Target, a bacterial PIN domain nuclease: MPVDVIIDTNIWIDFFGNESDPTLETILSEGRGYLTPIIVSELISGCRNVKDEEQIISLIRDLPVIDCPLDHWERVGYLRRLCQKKGINLTIPDAHIAQCTLDMDGLLLTRDQVFIKAARVIGLRLF

Starting binder, a nanobody: QVQLVESGGGLAQAGGSLRLSCAASGRTSLITSMAWFRQPPGKEREFVAAGGRRMYSTYYADSVKGRFTISRDNAKNTVYLQMNSLKPEDTAVYYCAASRFGPTSDEENYAYWGQGTQVTVSS

Co-folded model of the target and the binder:
């Protein structure tokens, strides 16, 4: 039963840097990949030239971006506070990415170790 | 902010079935996951089942796997626990719980709780 996948920024950066990623390619071919508003911002801010920017704009056009109203941000705050109590320091962007994943009952594809530490605490599923 | 109301408890015979319901109201957008816990007579409250917003992720205590099913009716903002093949050991007060976080068996992660509903299974 395929569930939707949020693909973290560093996975995208490696992919656009010509690294083969069969897992990501499969997720995309199945139409399961999602962006978050913060990942969009991170990708844009990382662009070094017009060609990078054109790639990112095309990606934004082609993939769904999860909607994040005010109650999402309240829950980001609660999630971050829970992790802090357990000694896990999630930045606001990381807590947002995790919360988006929880909101869609999906999976997060990431290499960032902070999510591995947080997963059991917050009920996050990793790809 | 979130209110949970259980119903459907009662008396059953061993081998029988019951379905518990939990209706959520208030700021239900704060709910990411829902769970059932139970407190047997003279024992600590224990985890039964939990599920995420879409019930794609579900978890069950070993003692109920294969007999109990957590499910959801999105139109009614209601979560269910279908309890089949009931045993006297299933006798407990059953509590609905809701979390701002993903489904876990950790009672501490659930901020919202119902009042409980009694389930009694006789042999």
């Amino acid at each position: 039963m395929p569930v939707d996948v949020i693909i973290d920024t560093n996975i995208w950066i490696d992919f656009f840097g010509n690294e083969s990623d069969p897992t990501l390619e499969t997720i995309l071919s199945e139409g399961r990949g999602y962006l978050t508003p913060i990942i969009v911002s991170e990708l844009i801010s990382g662009c070094r030239n017009v060609k990078d920017e054109e790639q990112i704009i095309s990606l934004i056009r082609d993939l769904p971006v999860i909607d994040c109203p005010l109650d999402h941000w309240e829950r980001v705050g609660y999630l971050r506070r829970l992790c802090q109590k357990k000694g896990i320091n999630l930045t606001i962007p990381d807590a947002h990415i995790a919360q988006c994943t929880l909101d869609m009952d999906g999976l997060l594809l990431t290499r960032d170790q902070v999510f591995i530490k947080a997963a059991r605490v917050i009920g996050l599923r990793l790809f | 902010q979130v209110q949970l109301v259980e119903s459907g408890g009662g008396l059953a015979q061993a081998g029988g079935s019951l379905r518990l319901s939990c209706a959520a109201s208030g700021r239900t957008s704060l709910i990411t996951s829902m769970a059932w816990f139970r407190q047997p007579p003279g024992k600590e409250r224990e985890f039964v089942a939990a599920g995420g917003r879409r019930m794609y992720s579900t978890y069950y205590a070993d003692s109920v796997k294969g007999r109990f099913t957590i499910s959801r009716d999105n139109a009614k903002n209601t979560v269910y626990l279908q309890m089949n093949s009931l045993k006297p050991e299933d006798t407990a007060v059953y509590y609905c719980a809701a979390s701002r976080f993903g489904p876990t068996s950790d009672e501490e992660n659930y901020a919202y709780w119902g009042q409980g509903t009694q389930v009694t299974v006789s042999s």

The target site combines a helical surface, including Arg75, Tyr78, Leu79, Leu82, Leu102 and Ile122, with loops bearing Asp4, Asp105 and Arg125. The binder's CDR1 and CDR3 lie mainly against the helices, and its CDR2 against the loops. Numbering is sequential along each chain, and every substitution is in the binder. All structures and outcomes here are computed, not measured.

## Step 1: position 101

Changing phenylalanine 101 to methionine gives much poorer predicted binding than the starting design. The original CDR3 ring rests against target Tyr78, Leu79, Leu82 and Ile122. Flexible methionine may fit this hydrophobic patch poorly, but the variant cannot be placed reliably enough to tell.

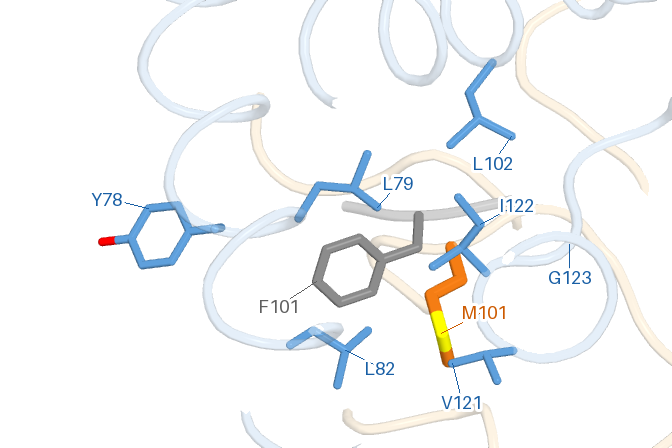
Phenylalanine 101 to methionine near target Tyr78, Leu79, Leu82 and Ile122, with the old side chain gray, the new one orange and the target blue. Throughout, dashed lines are the polar contacts of just the one model drawn; the discussion ignores those that don't recur across predictions.

## Step 2: positions 56 and 103

With tyrosine 56 to proline and proline 103 to glutamate in place, predicted binding falls sharply, and no dependable pose emerges. In CDR2, Tyr56 contacts target Val3 and forms a backbone hydrogen bond to target Asp105, while CDR3's Pro103 only grazes target Gly123. Proline lacks an amide hydrogen and could disrupt the backbone pairing, although neither substitution is tested alone.

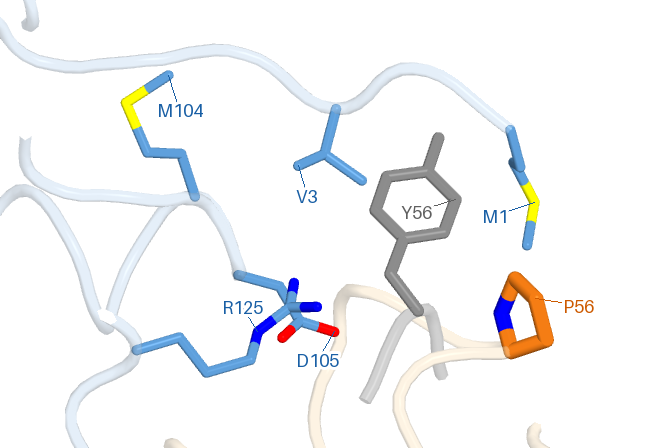
Tyrosine 56 to proline, overlaid on the earlier pose, near target Val3 and Asp105.

## Step 3: position 109

After changing asparagine 109 to tryptophan, the binder shows a large predicted loss in affinity. Asn109, in CDR3, hydrogen-bonds to the backbone of target Val121. Tryptophan is probably too bulky to reproduce that bond, though the variant's position on the target is uncertain.

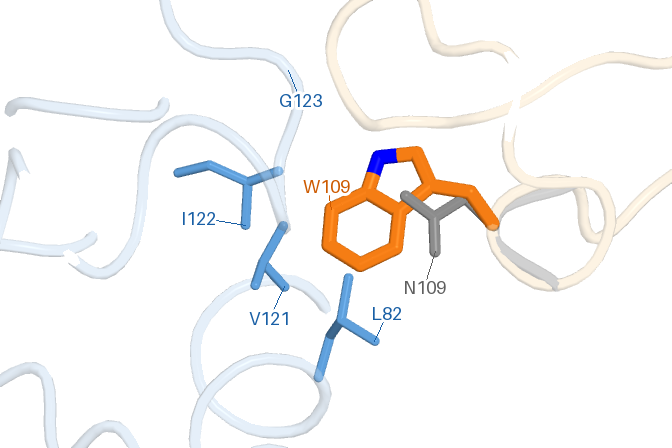
Asparagine 109 to tryptophan, overlaid on the earlier pose, near target Val121 and Ile122.

## Step 4: positions 101 and 103

In the variant combining phenylalanine 101 to isoleucine with proline 103 to serine, predicted recognition is about the same. Ile101 retains only target Ile122 from the hydrophobic patch, and Ser103 makes no lasting contact. Binder Leu30 and Asn109 also lose their contacts with target Arg75 and Val121. These losses leave the level outcome unexplained. The starting design remains the running best.

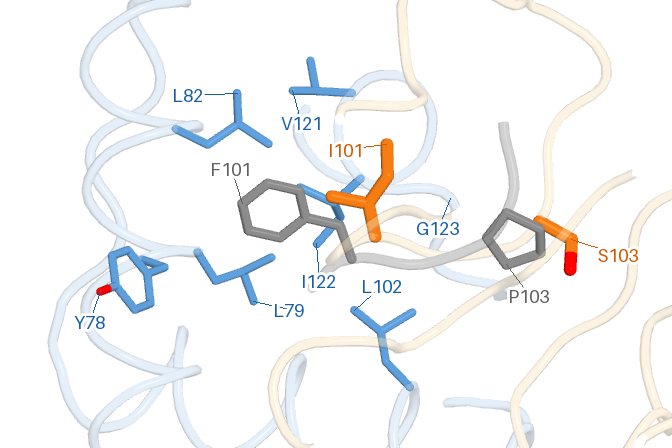
Phenylalanine 101 to isoleucine and proline 103 to serine, near target Tyr78, Leu82, Ile122 and Gly123.

## Step 5: position 32

Changing threonine 32 to alanine improves predicted binding and gives a new running best. In CDR1, threonine presses against target Leu102, whereas alanine only brushes target Gln99, Leu102 and Asp103. Elsewhere, binder Leu30 gains contact with target Asp71, and binder Arg53 and Ser57 gain hydrogen bonds to the target's Asp103 backbone and Arg125, respectively. Removing a hydroxyl beside a leucine may let the loops settle better.

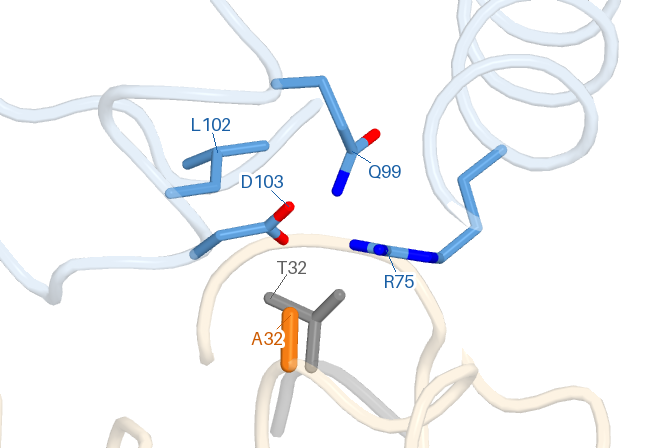
Threonine 32 to alanine near target Gln99, Leu102 and Asp103.

## Step 6: positions 29 and 54

With serine 29 to glycine and arginine 54 to leucine in place, predicted binding falls. Both positions keep their backbone hydrogen bonds, but CDR1 loses the Ser29 bond to target Asp71, and CDR2 loses the Arg54 salt bridge to target Asp4. Binder Leu30 and Ser57 also give up contacts with target Arg75 and Arg125. Weaker pairing with the target's acidic residues may contribute, but the two substitutions cannot be separated.

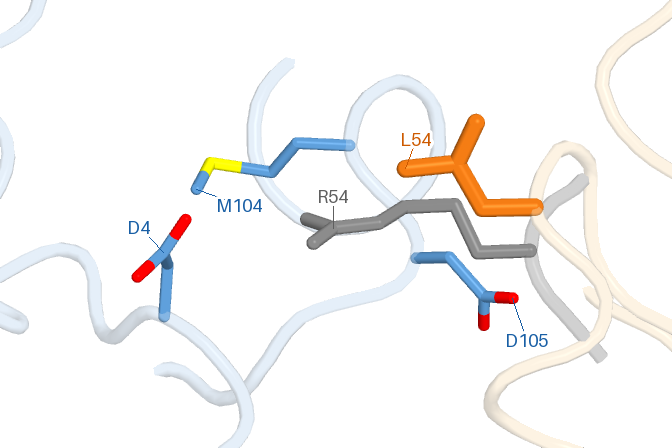
Arginine 54 to leucine near target Asp4, Met104 and Asp105.

## Step 7: positions 32 and 59

After changing alanine 32 to valine and tyrosine 59 to threonine, the binder gains predicted affinity, and both substitutions carry forward. Val32 reaches target Arg75 and Leu102, plausibly supplying threonine's bulk without its hydroxyl. In CDR2, Thr59 loses tyrosine's marginal contact with target Arg125. Binder Arg53 adds a backbone bond to target Asp105, while binder Leu30 leaves target Arg75. The gain can be credited only to the pair.

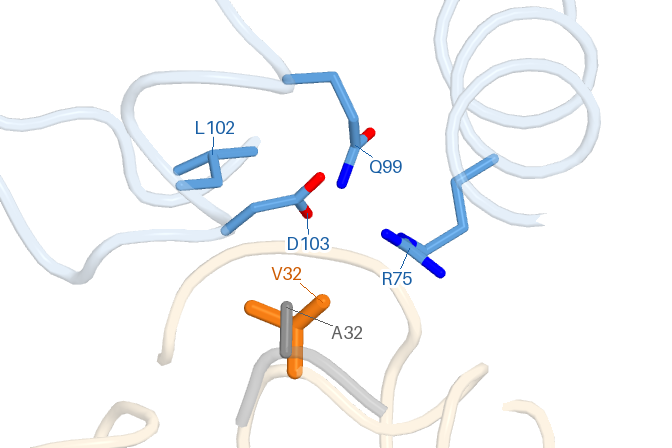
Alanine 32 to valine near target Arg75 and Leu102.

## Step 8: position 100

In the arginine 100 to tyrosine variant, predicted recognition is better, making this the running best. Either CDR3 residue lies against target Arg75 and Tyr78 and forms a backbone hydrogen bond to target Gln99. The likely advantage is therefore chemical: a neutral ring replaces a positive charge beside the target's arginine. Binder Leu30 also gains contact with target Glu74, while binder Arg53 loses its bond to target Asp105.

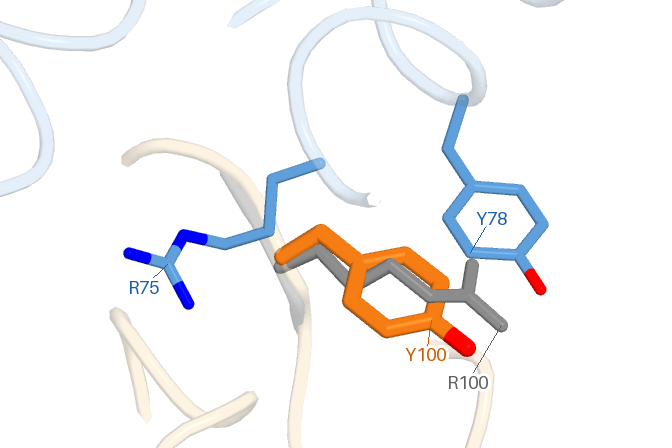
Arginine 100 to tyrosine near target Arg75 and Tyr78.

## Step 9: positions 53 and 104

Changing arginine 53 to tryptophan and threonine 104 to asparagine gives poorer predicted binding. Trp53 removes a like charge near target Arg75, but forfeits the hydrogen bond to the target's Asp103 backbone and only skims target Asp105. In CDR3, Asn104 replaces glancing contacts with a bond to the backbone of target Arg120, and binder Glu108 gains contact with target Leu82 and a salt bridge to target Lys85. The loss in CDR2 may outweigh these additions, though neither substitution is isolated.

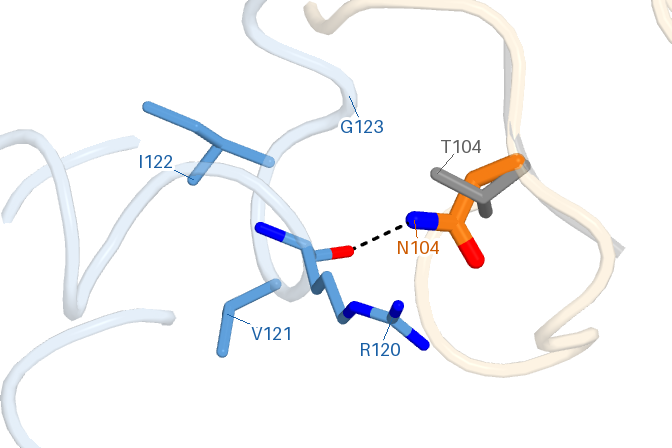
Threonine 104 to asparagine near target Arg120, Val121, Ile122 and Gly123.

## Step 10: positions 54 and 56

With arginine 54 to asparagine and tyrosine 56 to arginine in place, predicted binding stays level, and the pair is not retained. Asn54 loses the salt bridge to target Asp4 and a bond to the target's Met104 backbone. Arg56 trades contact with target Val3 for contact with Asp105 and a bond to the Pro2 backbone. Both positions keep their own backbone bonds. The salt bridge thus appears dispensable here, perhaps because Arg56 compensates.

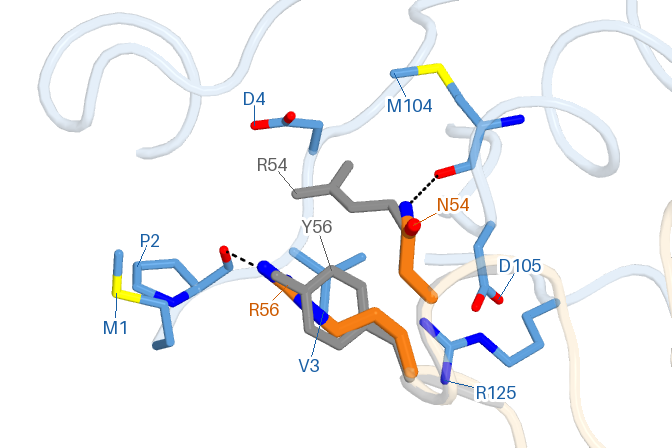
Arginine 54 to asparagine and tyrosine 56 to arginine, near target Pro2, Val3, Asp4 and Asp105.

## Step 11: positions 57 and 106

After changing serine 57 to threonine and aspartate 106 to glutamate, predicted affinity matches the running best, which stands. Thr57 keeps a hydroxyl and preserves CDR2's hydrogen bonds to target Asp105 and Arg125. In CDR3, Glu106 loses only a faint contact with target Lys86.

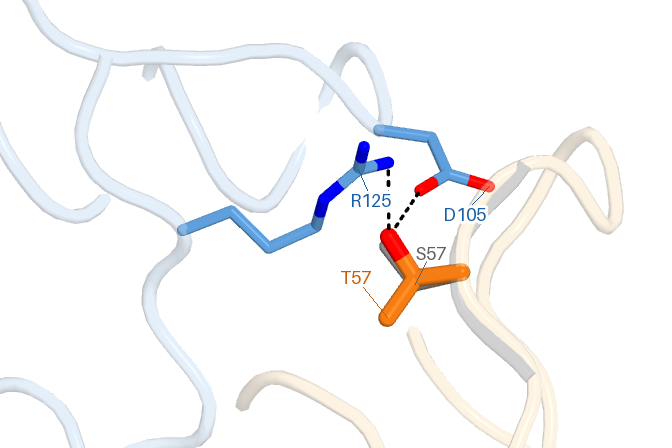
Serine 57 to threonine near target Asp105 and Arg125.

## Step 12: position 58

In the threonine 58 to isoleucine variant, predicted recognition is unchanged, and the substitution is dropped. Neither side chain at this CDR2 position consistently touches the target, which probably explains the tolerance.

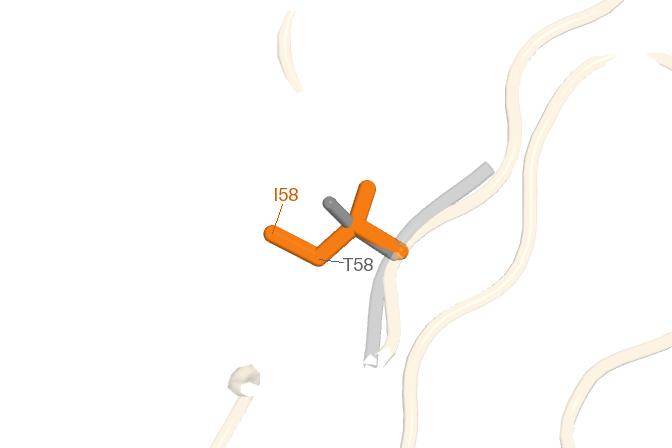
Threonine 58 to isoleucine, with no target residue close enough to be drawn.

## Step 13: position 101

Changing phenylalanine 101 to tyrosine leaves predicted binding unaffected, so phenylalanine stays. The ring still covers target Tyr78, Leu79, Leu82 and Ile122, and its hydroxyl adds a bond to the Tyr78 backbone. That bond may merely repay the cost of removing the hydroxyl from water.

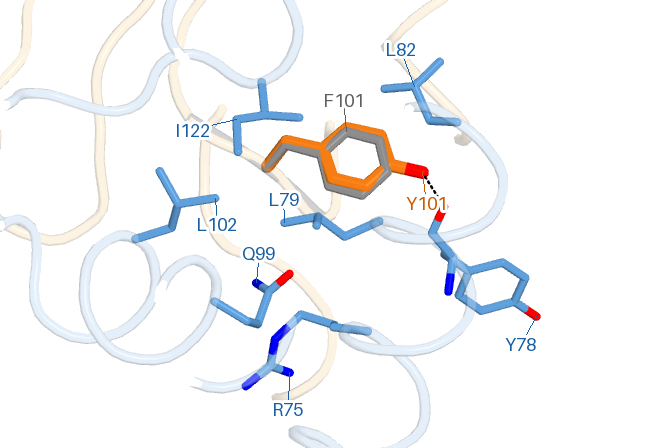
Phenylalanine 101 to tyrosine near target Tyr78, Leu79, Leu82 and Ile122.

## Step 14: position 102

With glycine 102 to alanine in place, predicted binding falls steeply. Gly102 pairs backbone to backbone with target Ile122, whereas alanine loses this hydrogen bond and meets target Gly123. Binder Phe101 also loses contact with target Ile122, and binder Asn109 its bond to target Val121. A single methyl group appears enough to unseat this part of CDR3.

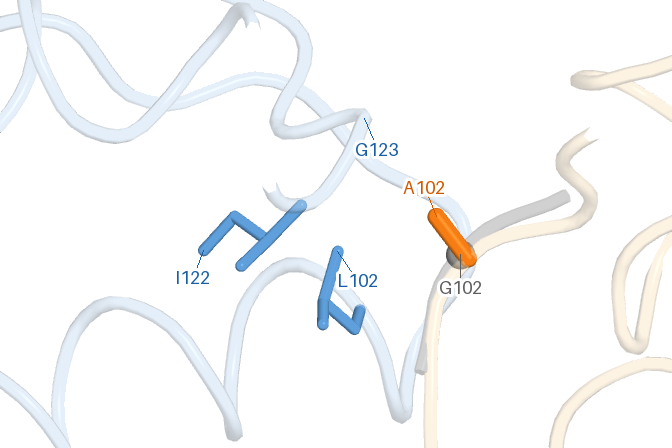
Glycine 102 to alanine near target Ile122 and Gly123.

## Step 15: position 57

After changing serine 57 to asparagine, the binder shows about the same predicted affinity, and serine is kept. Asn57 retains the backbone bond to target Asp105 and still rests against target Arg125. Its side chain exchanges hydrogen bonds to those two residues for one to the target's Gly123 backbone, apparently an even trade.

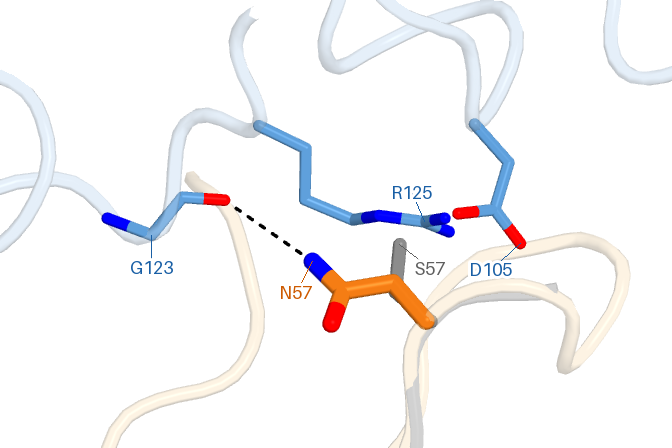
Serine 57 to asparagine near target Asp105, Gly123 and Arg125.

## Resulting design

The best design overall comes from step 8 and carries threonine 32 to valine, tyrosine 59 to threonine and arginine 100 to tyrosine. Its interface is modelled with confidence, and its predicted binding is far better than the starting design's.

Final sequence: QVQLVESGGGLAQAGGSLRLSCAASGRTSLIVSMAWFRQPPGKEREFVAAGGRRMYSTTYADSVKGRFTISRDNAKNTVYLQMNSLKPEDTAVYYCAASYFGPTSDEENYAYWGQGTQVTVSS

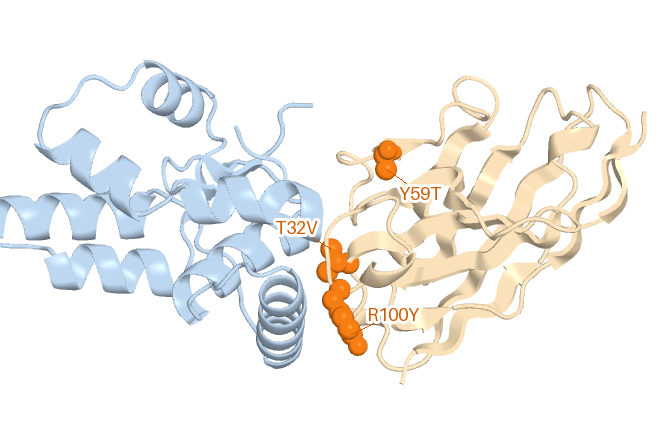
The whole final complex, with the target pale blue, the binder pale orange and side chains that differ from the start as orange spheres.

Against the target's helices, the predictions favor a small nonpolar residue at binder position 32 beside target Leu102, and tyrosine over arginine at binder position 100 beside target Arg75 and Tyr78. At binder position 101, phenylalanine or tyrosine covers the hydrophobic patch, and isoleucine is tolerated alongside Ser103. Binder Gly102 and Asn109 hold CDR3 against the backbone of target Ile122 and Val121.

Against the target's loops, the predictions favor preserving the backbone bonds from binder positions 54 to 57 to target Asp105, with a small polar side chain at 57. They disfavor methionine at binder position 101, even the small bulk of alanine at 102, and tryptophan at 109. Tryptophan at 53, leucine at 54, proline at 56 and glycine at 29 also warrant caution, although each is tested only within a pair.